Edits at the interface of a 65-residue minibinder and an HxlR family regulator

The target is a putative HxlR family transcriptional regulator from Actinomycetes, and proteins of this family bind DNA to control genes. Its sequence, which may be one domain of the protein, is: MDTGQGGSKGSVTIKGSVTIDDLLAGSDTVRAALETIGGVWPMTVLIALDTEPRRYGELRRAVVGINDRMLSQTLRRFVRDGLVARGVMPSRRSCVQYVLTDLGVEVRAAVAEFASVVIGLAPRVAAARKEFDRRSDEESS
The binder is a small helical protein of 65 residues, and its starting sequence is: MKIIEEIIRRASPKNRRIVEELEEESKELGYSDRRAVMRIMRYAYLNGNRELIEILESLGLRYLQ

Folding the sequences together gives this model.
Amino acid sequence: MDTGQGGSKGSVTIKGSVTIDDLLAGSDTVRAALETIGGVWPMTVLIALDTEPRRYGELRRAVVGINDRMLSQTLRRFVRDGLVARGVMPSRRSCVQYVLTDLGVEVRAAVAEFASVVIGLAPRVAAARKEFDRRSDEESS
Amino acid sequence: MKIIEEIIRRASPKNRRIVEELEEESKELGYSDRRAVMRIMRYAYLNGNRELIEILESLGLRYLQ
Repeated sequence: MDTGQGGSKGSVTIKGSVTIDDLLAGSDTVRAALETIGGVWPMTVLIALDTEPRRYGELRRAVVGINDRMLSQTLRRFVRDGLVARGVMPSRRSCVQYVLTDLGVEVRAAVAEFASVVIGLAPRVAAARKEFDRRSDEESS
Repeated sequence: MKIIEEIIRRASPKNRRIVEELEEESKELGYSDRRAVMRIMRYAYLNGNRELIEILESLGLRYLQ
């Protein structure tokens, strides 16, 4: 249950002590967090959850292409891992709403930085794939 | 009247200070009132603060796990 839990670990200080070997060794705590956060749908949903509480339907429409199974599963994992708060709130009518927790805001910031890099690099990745496929076709002829 | 003001009005002196601190922290972070309310809901639930939970539920606010 409680593995590698470090109430004594400061968020900033711990960065300097984590090595690639620690990550590659498969820490259960780090791996579980990566499984919740990693992936096109989790990352996209995190980005869509910005500063205001949002209803499920609003998130569904904001994340183009996500289906209900994927969105509900993603939100459940975020609530379980403390990235998202979920509750009934009065508005035009009472409904379930979702919002980033303070931890969720920190994670979103990192995901947004990663996504920004990926967006800038995506054309180069696409070009490399196209060139690979072109050479594969020529070798087959 | 804002929901947070109503929570404060109903709360014991101890819990009033807690809610006021959460509201102030939320303002410092640039959070809207609605987001601040969700933070209060989550705090009350995670800390087992029955008084705050009862006040929140009386206002139609219910944290969901």
Structures and binding effects alike are computed, the latter from how a structure prediction model scores the interface; nothing here has been measured.

In the starting model, the binder sits against two target strands, containing V84 to V88 and V96 to L100, and the nearby loops. Helix 3 of the binder lies across them. Its M38 covers A85, R86, G87, M89, Q97 and V99, while R34 rests on P53 and hydrogen-bonds to Q97. R35 touches V99 and hydrogen-bonds to the backbone of L100, and R39 forms a salt bridge with D102. The binder's tail, L61 to Q65, runs along V88 and R86, held largely by backbone hydrogen bonds. In the loop before helix 3, Y31 and S32 hydrogen-bond to D102 and E52.

What happens when R39W on helix 3 is combined with G60Q and L61F in the loop before the tail? The modelled interaction gets much weaker, and the parent sequence stays as it was. R39 had its salt bridge with D102, L61 lay on M89 and P90, and G60 only grazed that area. The model settles on no trustworthy arrangement for the edited protein, so there are no new contacts to read. Tryptophan has no charge to offer D102, which may contribute, but the three edits cannot be separated.

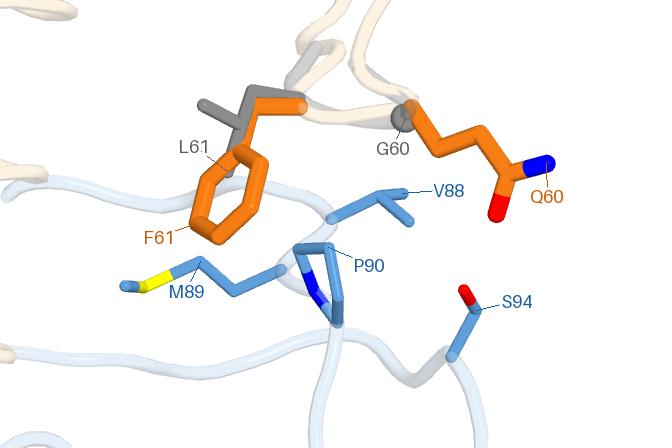
L61F and G60Q laid onto the earlier design's pose, with the old side chains gray, the new ones orange and target residues including V88, M89 and P90 blue. Throughout, dashed lines are the polar contacts of just the one model drawn; the text follows the consensus of the predictions, so the two can differ.

How does the parent sequence respond to R35L and R39H on helix 3, together with Y63W in the tail? Computed binding goes down sharply, so none of the three is kept. R35 had been reaching V99 and the backbone of L100, R39 had paired with D102, and Y63 had leaned on A85. Again the prediction gives no dependable pose. Leucine cannot replace the hydrogen bond made by the arginine side chain, a plausible part of the loss.

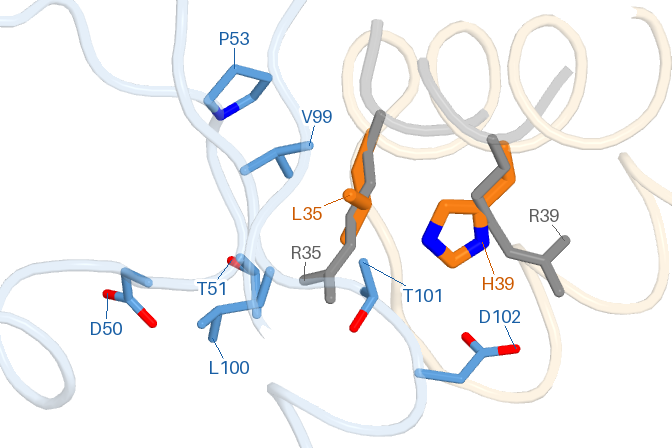
R35L and R39H beside target residues including T51, V99, L100 and D102.

What do G60L and Y63F do as a pair? This version is expected to be a much weaker binder, and the parent sequence is retained. G60 made only slight contact with V88, M89 and P90, while Y63 sat against A85. With no reliable placement, the contacts cannot say which edit matters more. One possibility is that leucine is too bulky where glycine had been.

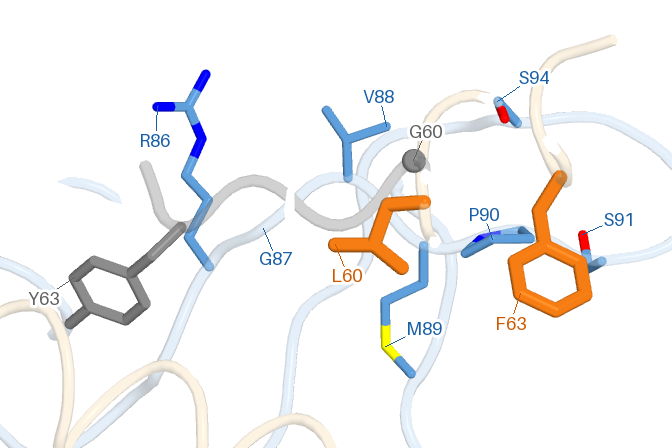
Y63F and G60L laid onto the earlier design's pose, near target residues including R86, V88, M89 and P90.

Would R35K on helix 3 and L64F in the tail suit this surface? The modelled interaction weakens greatly, and both edits are dropped. L64 had covered R86, G87, V88 and V96 and shared a backbone hydrogen bond with R86; R35 had its contacts at V99 and L100. The edited complex is not placed with confidence. Lysine keeps the positive charge of R35, so a lost charge there cannot be the explanation; the larger ring at 64 may fit poorly.

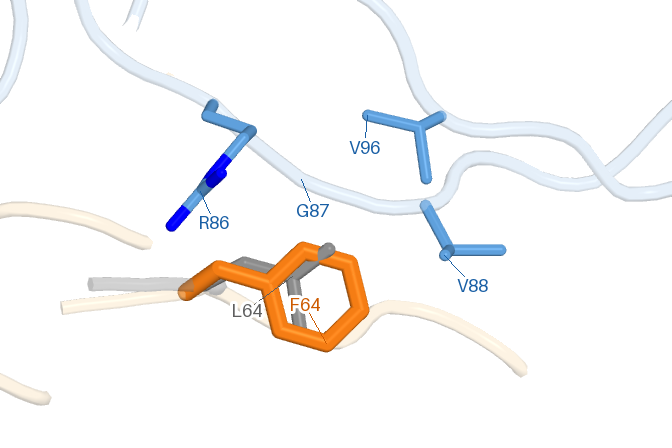
L64F beside target residues R86, G87, V88 and V96.

What follows from M41F and R42I on helix 3 with Q65M at the tail's end? Computed binding goes down, though less drastically than in the rounds above, and the parent sequence stands. F41 loses the hold M41 had on G87 and M89. I42 keeps T101 and adds A85, while M65 exchanges a backbone hydrogen bond to R86 for contact with V79. Elsewhere, Y31 loses D102, and M38 loses A85 and R86. The new greasy contacts apparently do not repay these losses.

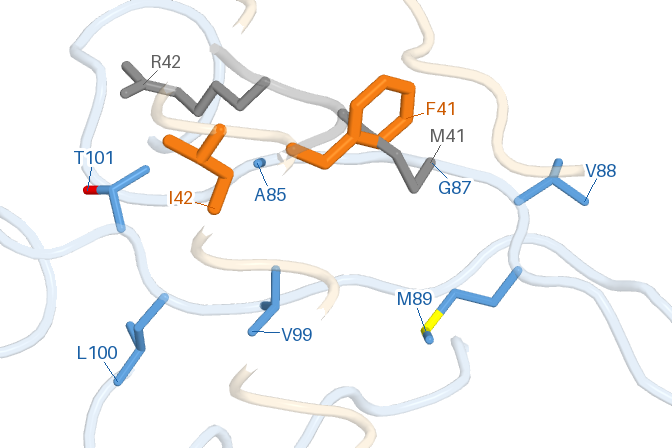
R42I and M41F beside target residues including A85, G87, M89 and T101.

And if helix 3 receives two tyrosines, R39Y and M41Y? The variant is predicted to bind far more weakly, so neither is carried forward. R39 had been paired with D102, and M41 had rested on G87 and M89. No believable pose replaces that arrangement. Tyrosine is neutral, so the charge pairing with D102 would be gone, a likely but unproven cause.

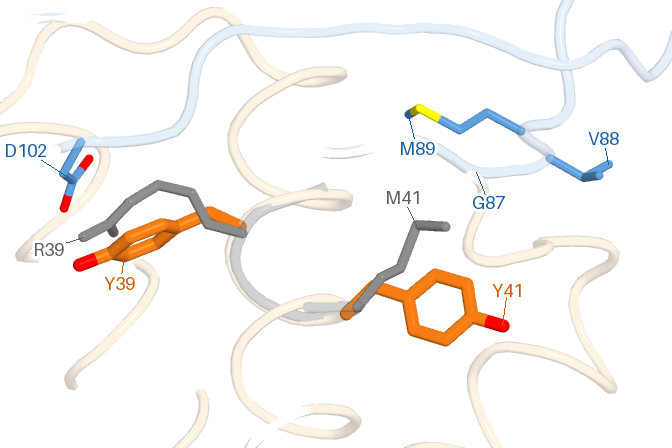
R39Y and M41Y laid onto the earlier design's pose, near target residues G87, V88, M89 and D102.

What is the effect of R35N and M38F on helix 3, along with L59M on helix 4? The modelled interaction gets stronger, and all three edits enter the parent sequence. The side chain of N35 now hydrogen-bonds to the backbone of T51 and also touches T51, in place of R35's contacts at V99 and L100. F38 keeps everything M38 covered and adds P53. M59 still only brushes P90. There are costs: Y31 swaps its hydrogen bond to D102 for contact with T51, and M41 lets go of G87 and M89. The broad aromatic face of F38 probably helps, but the round does not isolate it.

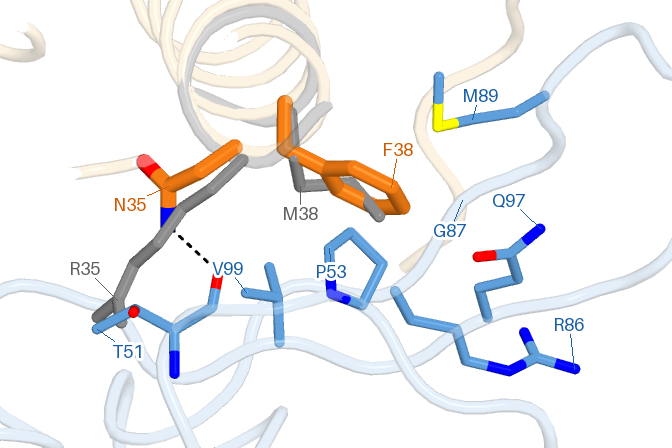
M38F and R35N beside target residues including T51, P53, G87, M89 and V99.

Can R39K and G60K be accommodated by this new parent sequence? Computed binding falls steeply, and the edits are rejected. R39 had held D102 in a salt bridge, and G60 had only skimmed V88, M89 and P90. The model offers no secure pose. Since lysine is also positive, charge at position 39 cannot by itself account for the result; a long charged chain at 60 may be part of the trouble.

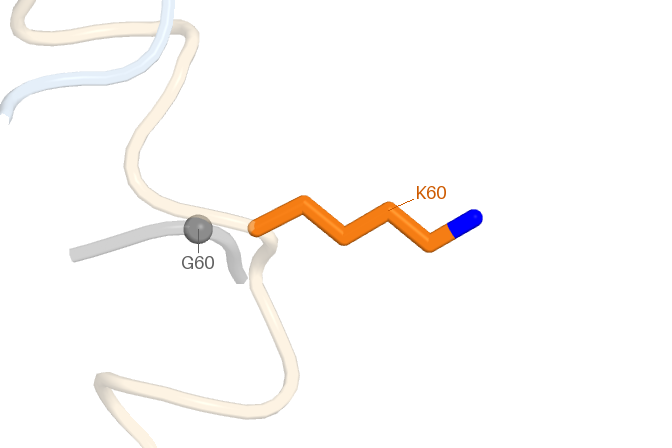
G60K laid onto the earlier design's pose, with no target residue close enough to be drawn.

What about E25D and L29Y, both on helix 2? This is expected to be a weaker binder, and the parent sequence is unchanged. Residue 25 has no lasting contact with the target before or after, and aspartate keeps glutamate's negative charge. L29 had lightly touched D102, a contact Y29 does not keep. So small a change hardly explains the drop.

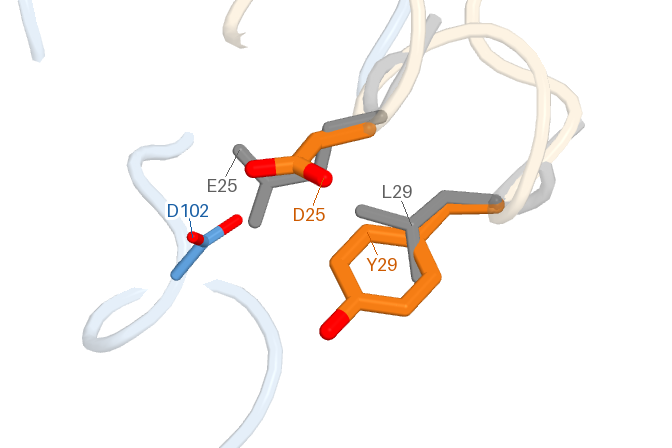
L29Y and E25D, with target residue D102 drawn.

How do K14E on helix 2 and Q65P at the tail's end fare together? The modelled interaction gets stronger, and both join the parent sequence. Yet position 14 stays clear of the target, and P65 makes the same hydrogen bond to R86 that Q65 made. That bond comes from the binder's backbone, so it can survive a change of side chain. N35 even loses its packing against T51, though not its hydrogen bond. The contacts do not reveal where the gain comes from.

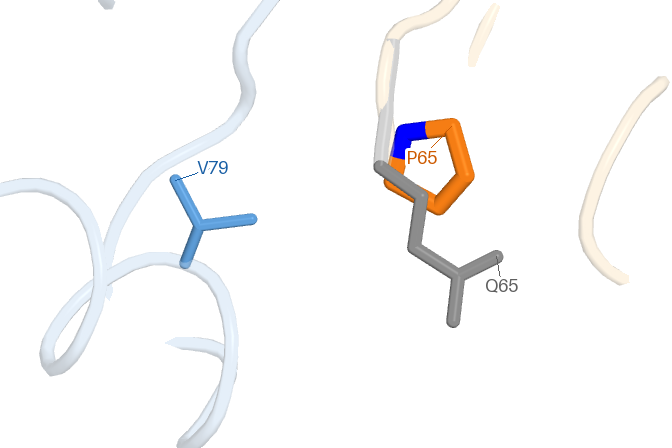
Q65P, with target residue V79 drawn.

What do L29K on helix 2 and R34W on helix 3 bring? Computed binding goes up, and the parent sequence takes on both. K29 now rests against D102, where a positive side chain plausibly suits an acidic one. W34 gives up R34's salt bridge with E52 and hydrogen bond to Q97, but stays on P53 and M89 and reaches P90. Around them, M41 regains G87, R42 gains A85 and Y63 gains R86, while F38 loses R86 and L61 loses M89. The two edits share the credit.

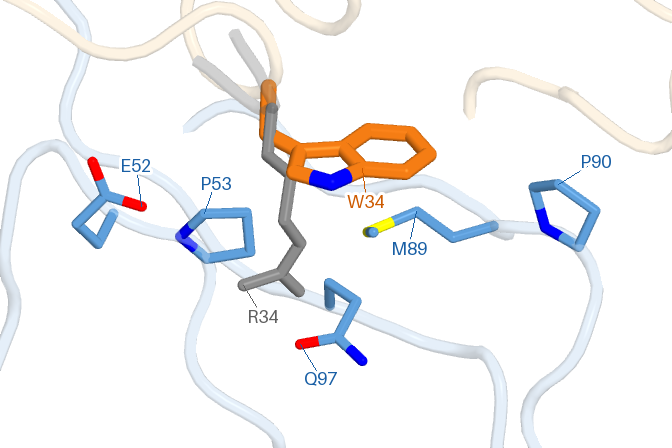
R34W beside target residues E52, P53, M89, P90 and Q97.

What becomes of the complex with Y31I, G60Q and L61I? It is predicted to bind far more weakly, so the parent sequence is left alone. Here the pose is readable. I61 still covers P90, and Q60 makes the same faint contacts as G60. I31, however, leaves T51 and merely grazes D102. K29 gains a salt bridge with D102, S32 a hydrogen bond to the backbone of T51, and N35 contact with V99, while M41 and R42 lose G87 and A85. The loss of the aromatic ring at 31 is one suspect, but the contacts do not settle a fall this large.

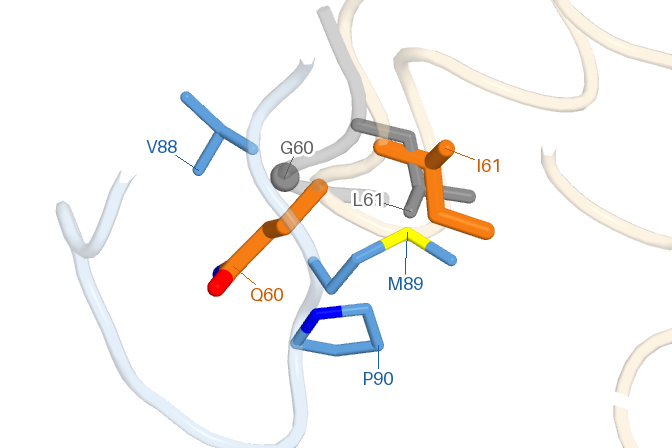
L61I and G60Q beside target residues V88, M89 and P90.

Do F38I on helix 3 and P65D in the tail work as a pair? The modelled interaction becomes much weaker, and neither edit stays. I38 keeps A85, M89 and V99 but loses P53, G87 and Q97, as might be expected of a smaller side chain without a ring. D65 loses the backbone hydrogen bond to R86 and just skims V79 and R86. K29 gains a salt bridge with D102 and L61 recovers M89, evidently not enough to compensate.

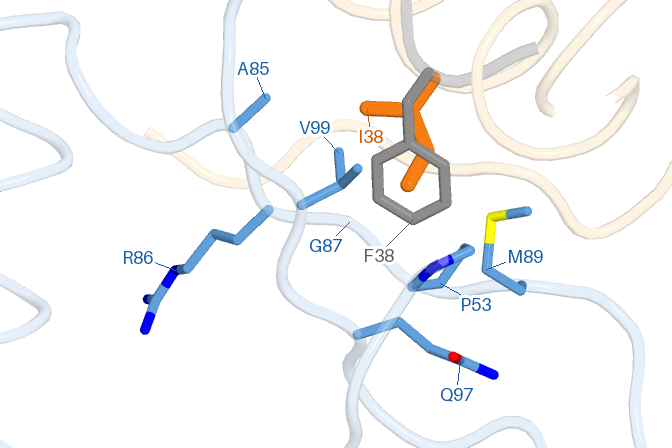
F38I beside target residues including P53, A85, G87, M89, Q97 and V99.

What if F38Y on helix 3 is joined by R62D and L64Y in the tail? Computed binding drops heavily, and the parent sequence remains. Y38 itself keeps all of F38's contacts and adds a side-chain hydrogen bond to the backbone of G87. D62 keeps its backbone pairing with V88 but no longer covers that residue. Y64 loses G87 and V96, W34 loses P90, M41 loses G87 and R42 loses A85; L61 gains M89. The reduced nonpolar cover in the tail may matter more than the added hydrogen bond.

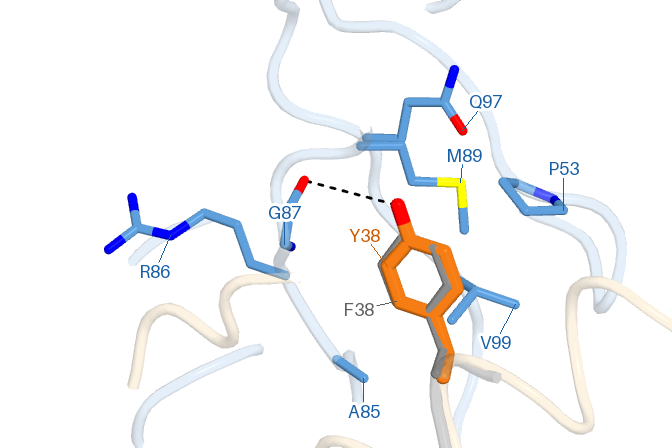
F38Y beside target residues including P53, A85, G87, M89, Q97 and V99.

How much changes with W34S on helix 3 and R50K on helix 4? Almost nothing: predicted binding is about level, and the parent sequence is kept. S34 still touches P53 and M89, losing only P90. Position 50 is away from the target, and its charge is preserved. F38 and L61 pick up R86 and M89, while M41 and R42 drop G87 and A85. The large ring at 34 therefore seems dispensable in this setting.

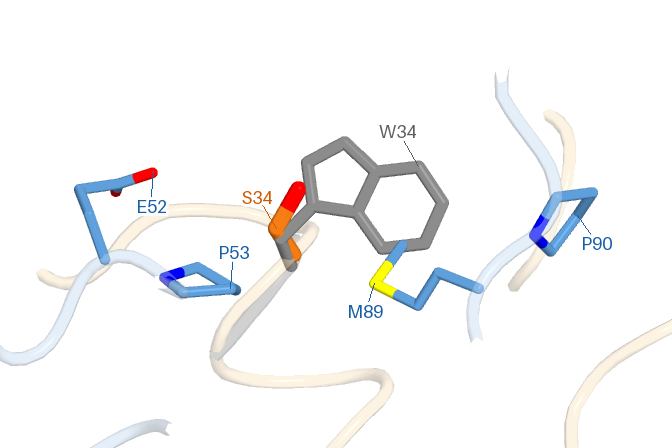
W34S beside target residues E52, P53, M89 and P90.

Finally, what comes of R42S on helix 3 with G60W and R62N near the tail? The variant is expected to be a much weaker binder, and its edits are discarded. R42 had reached A85 and T101, and R62 had both covered V88 and paired with its backbone. No arrangement is predicted firmly enough to show what replaces them. Serine is much shorter than arginine, and tryptophan far larger than glycine; either could contribute.

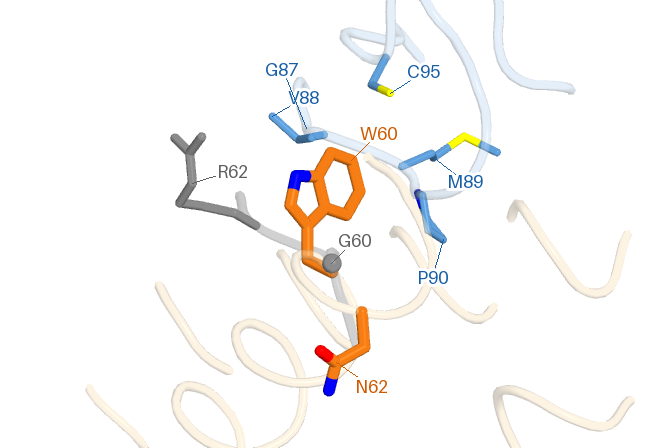
G60W and R62N laid onto the earlier design's pose, near target residues including G87, V88, M89 and P90.

The overall best is thus the parent sequence carrying K14E, L29K, R34W, R35N, M38F, L59M and Q65P. It is predicted to bind far more strongly than the starting design, through a confidently modelled interface: MKIIEEIIRRASPENRRIVEELEEESKEKGYSDWNAVFRIMRYAYLNGNRELIEILESMGLRYLP

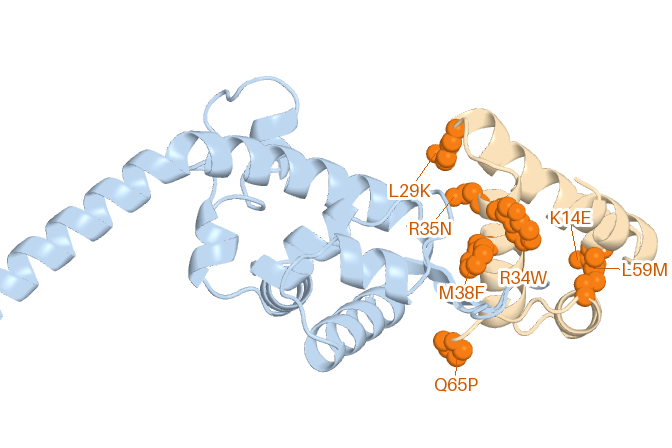
The whole final complex, with the target pale blue, the binder pale orange and the side chains that differ from the start shown as orange spheres.

What, then, does this target want from a binder? The predictions favor a broad aromatic side chain at 38, over P53, A85, G87, M89, Q97 and V99. Phenylalanine arrives with a gain, whereas isoleucine and tyrosine appear in much weaker variants, always with other edits. They favor positive charge near D102: arginine at 39, where tryptophan, histidine, tyrosine and lysine all accompany large losses, and probably lysine at 29. At 35, a short polar asparagine that reaches the backbone of T51 looks better than arginine, while leucine and lysine both appear in failed combinations.

In the tail, leucine at 64 and arginine at 62 are best left in place, alongside the backbone hydrogen bonds to R86 and V88. Proline is accepted at 65; methionine and aspartate come with losses. Glycine at 60 deserves particular caution, since glutamine, leucine, lysine and tryptophan all occur in much weaker variants. Position 34 is more forgiving, with tryptophan and serine nearly equal. Most edits were tested in company, so these are leanings of the model, not proven rules, and whether any of these designs really binds remains unknown.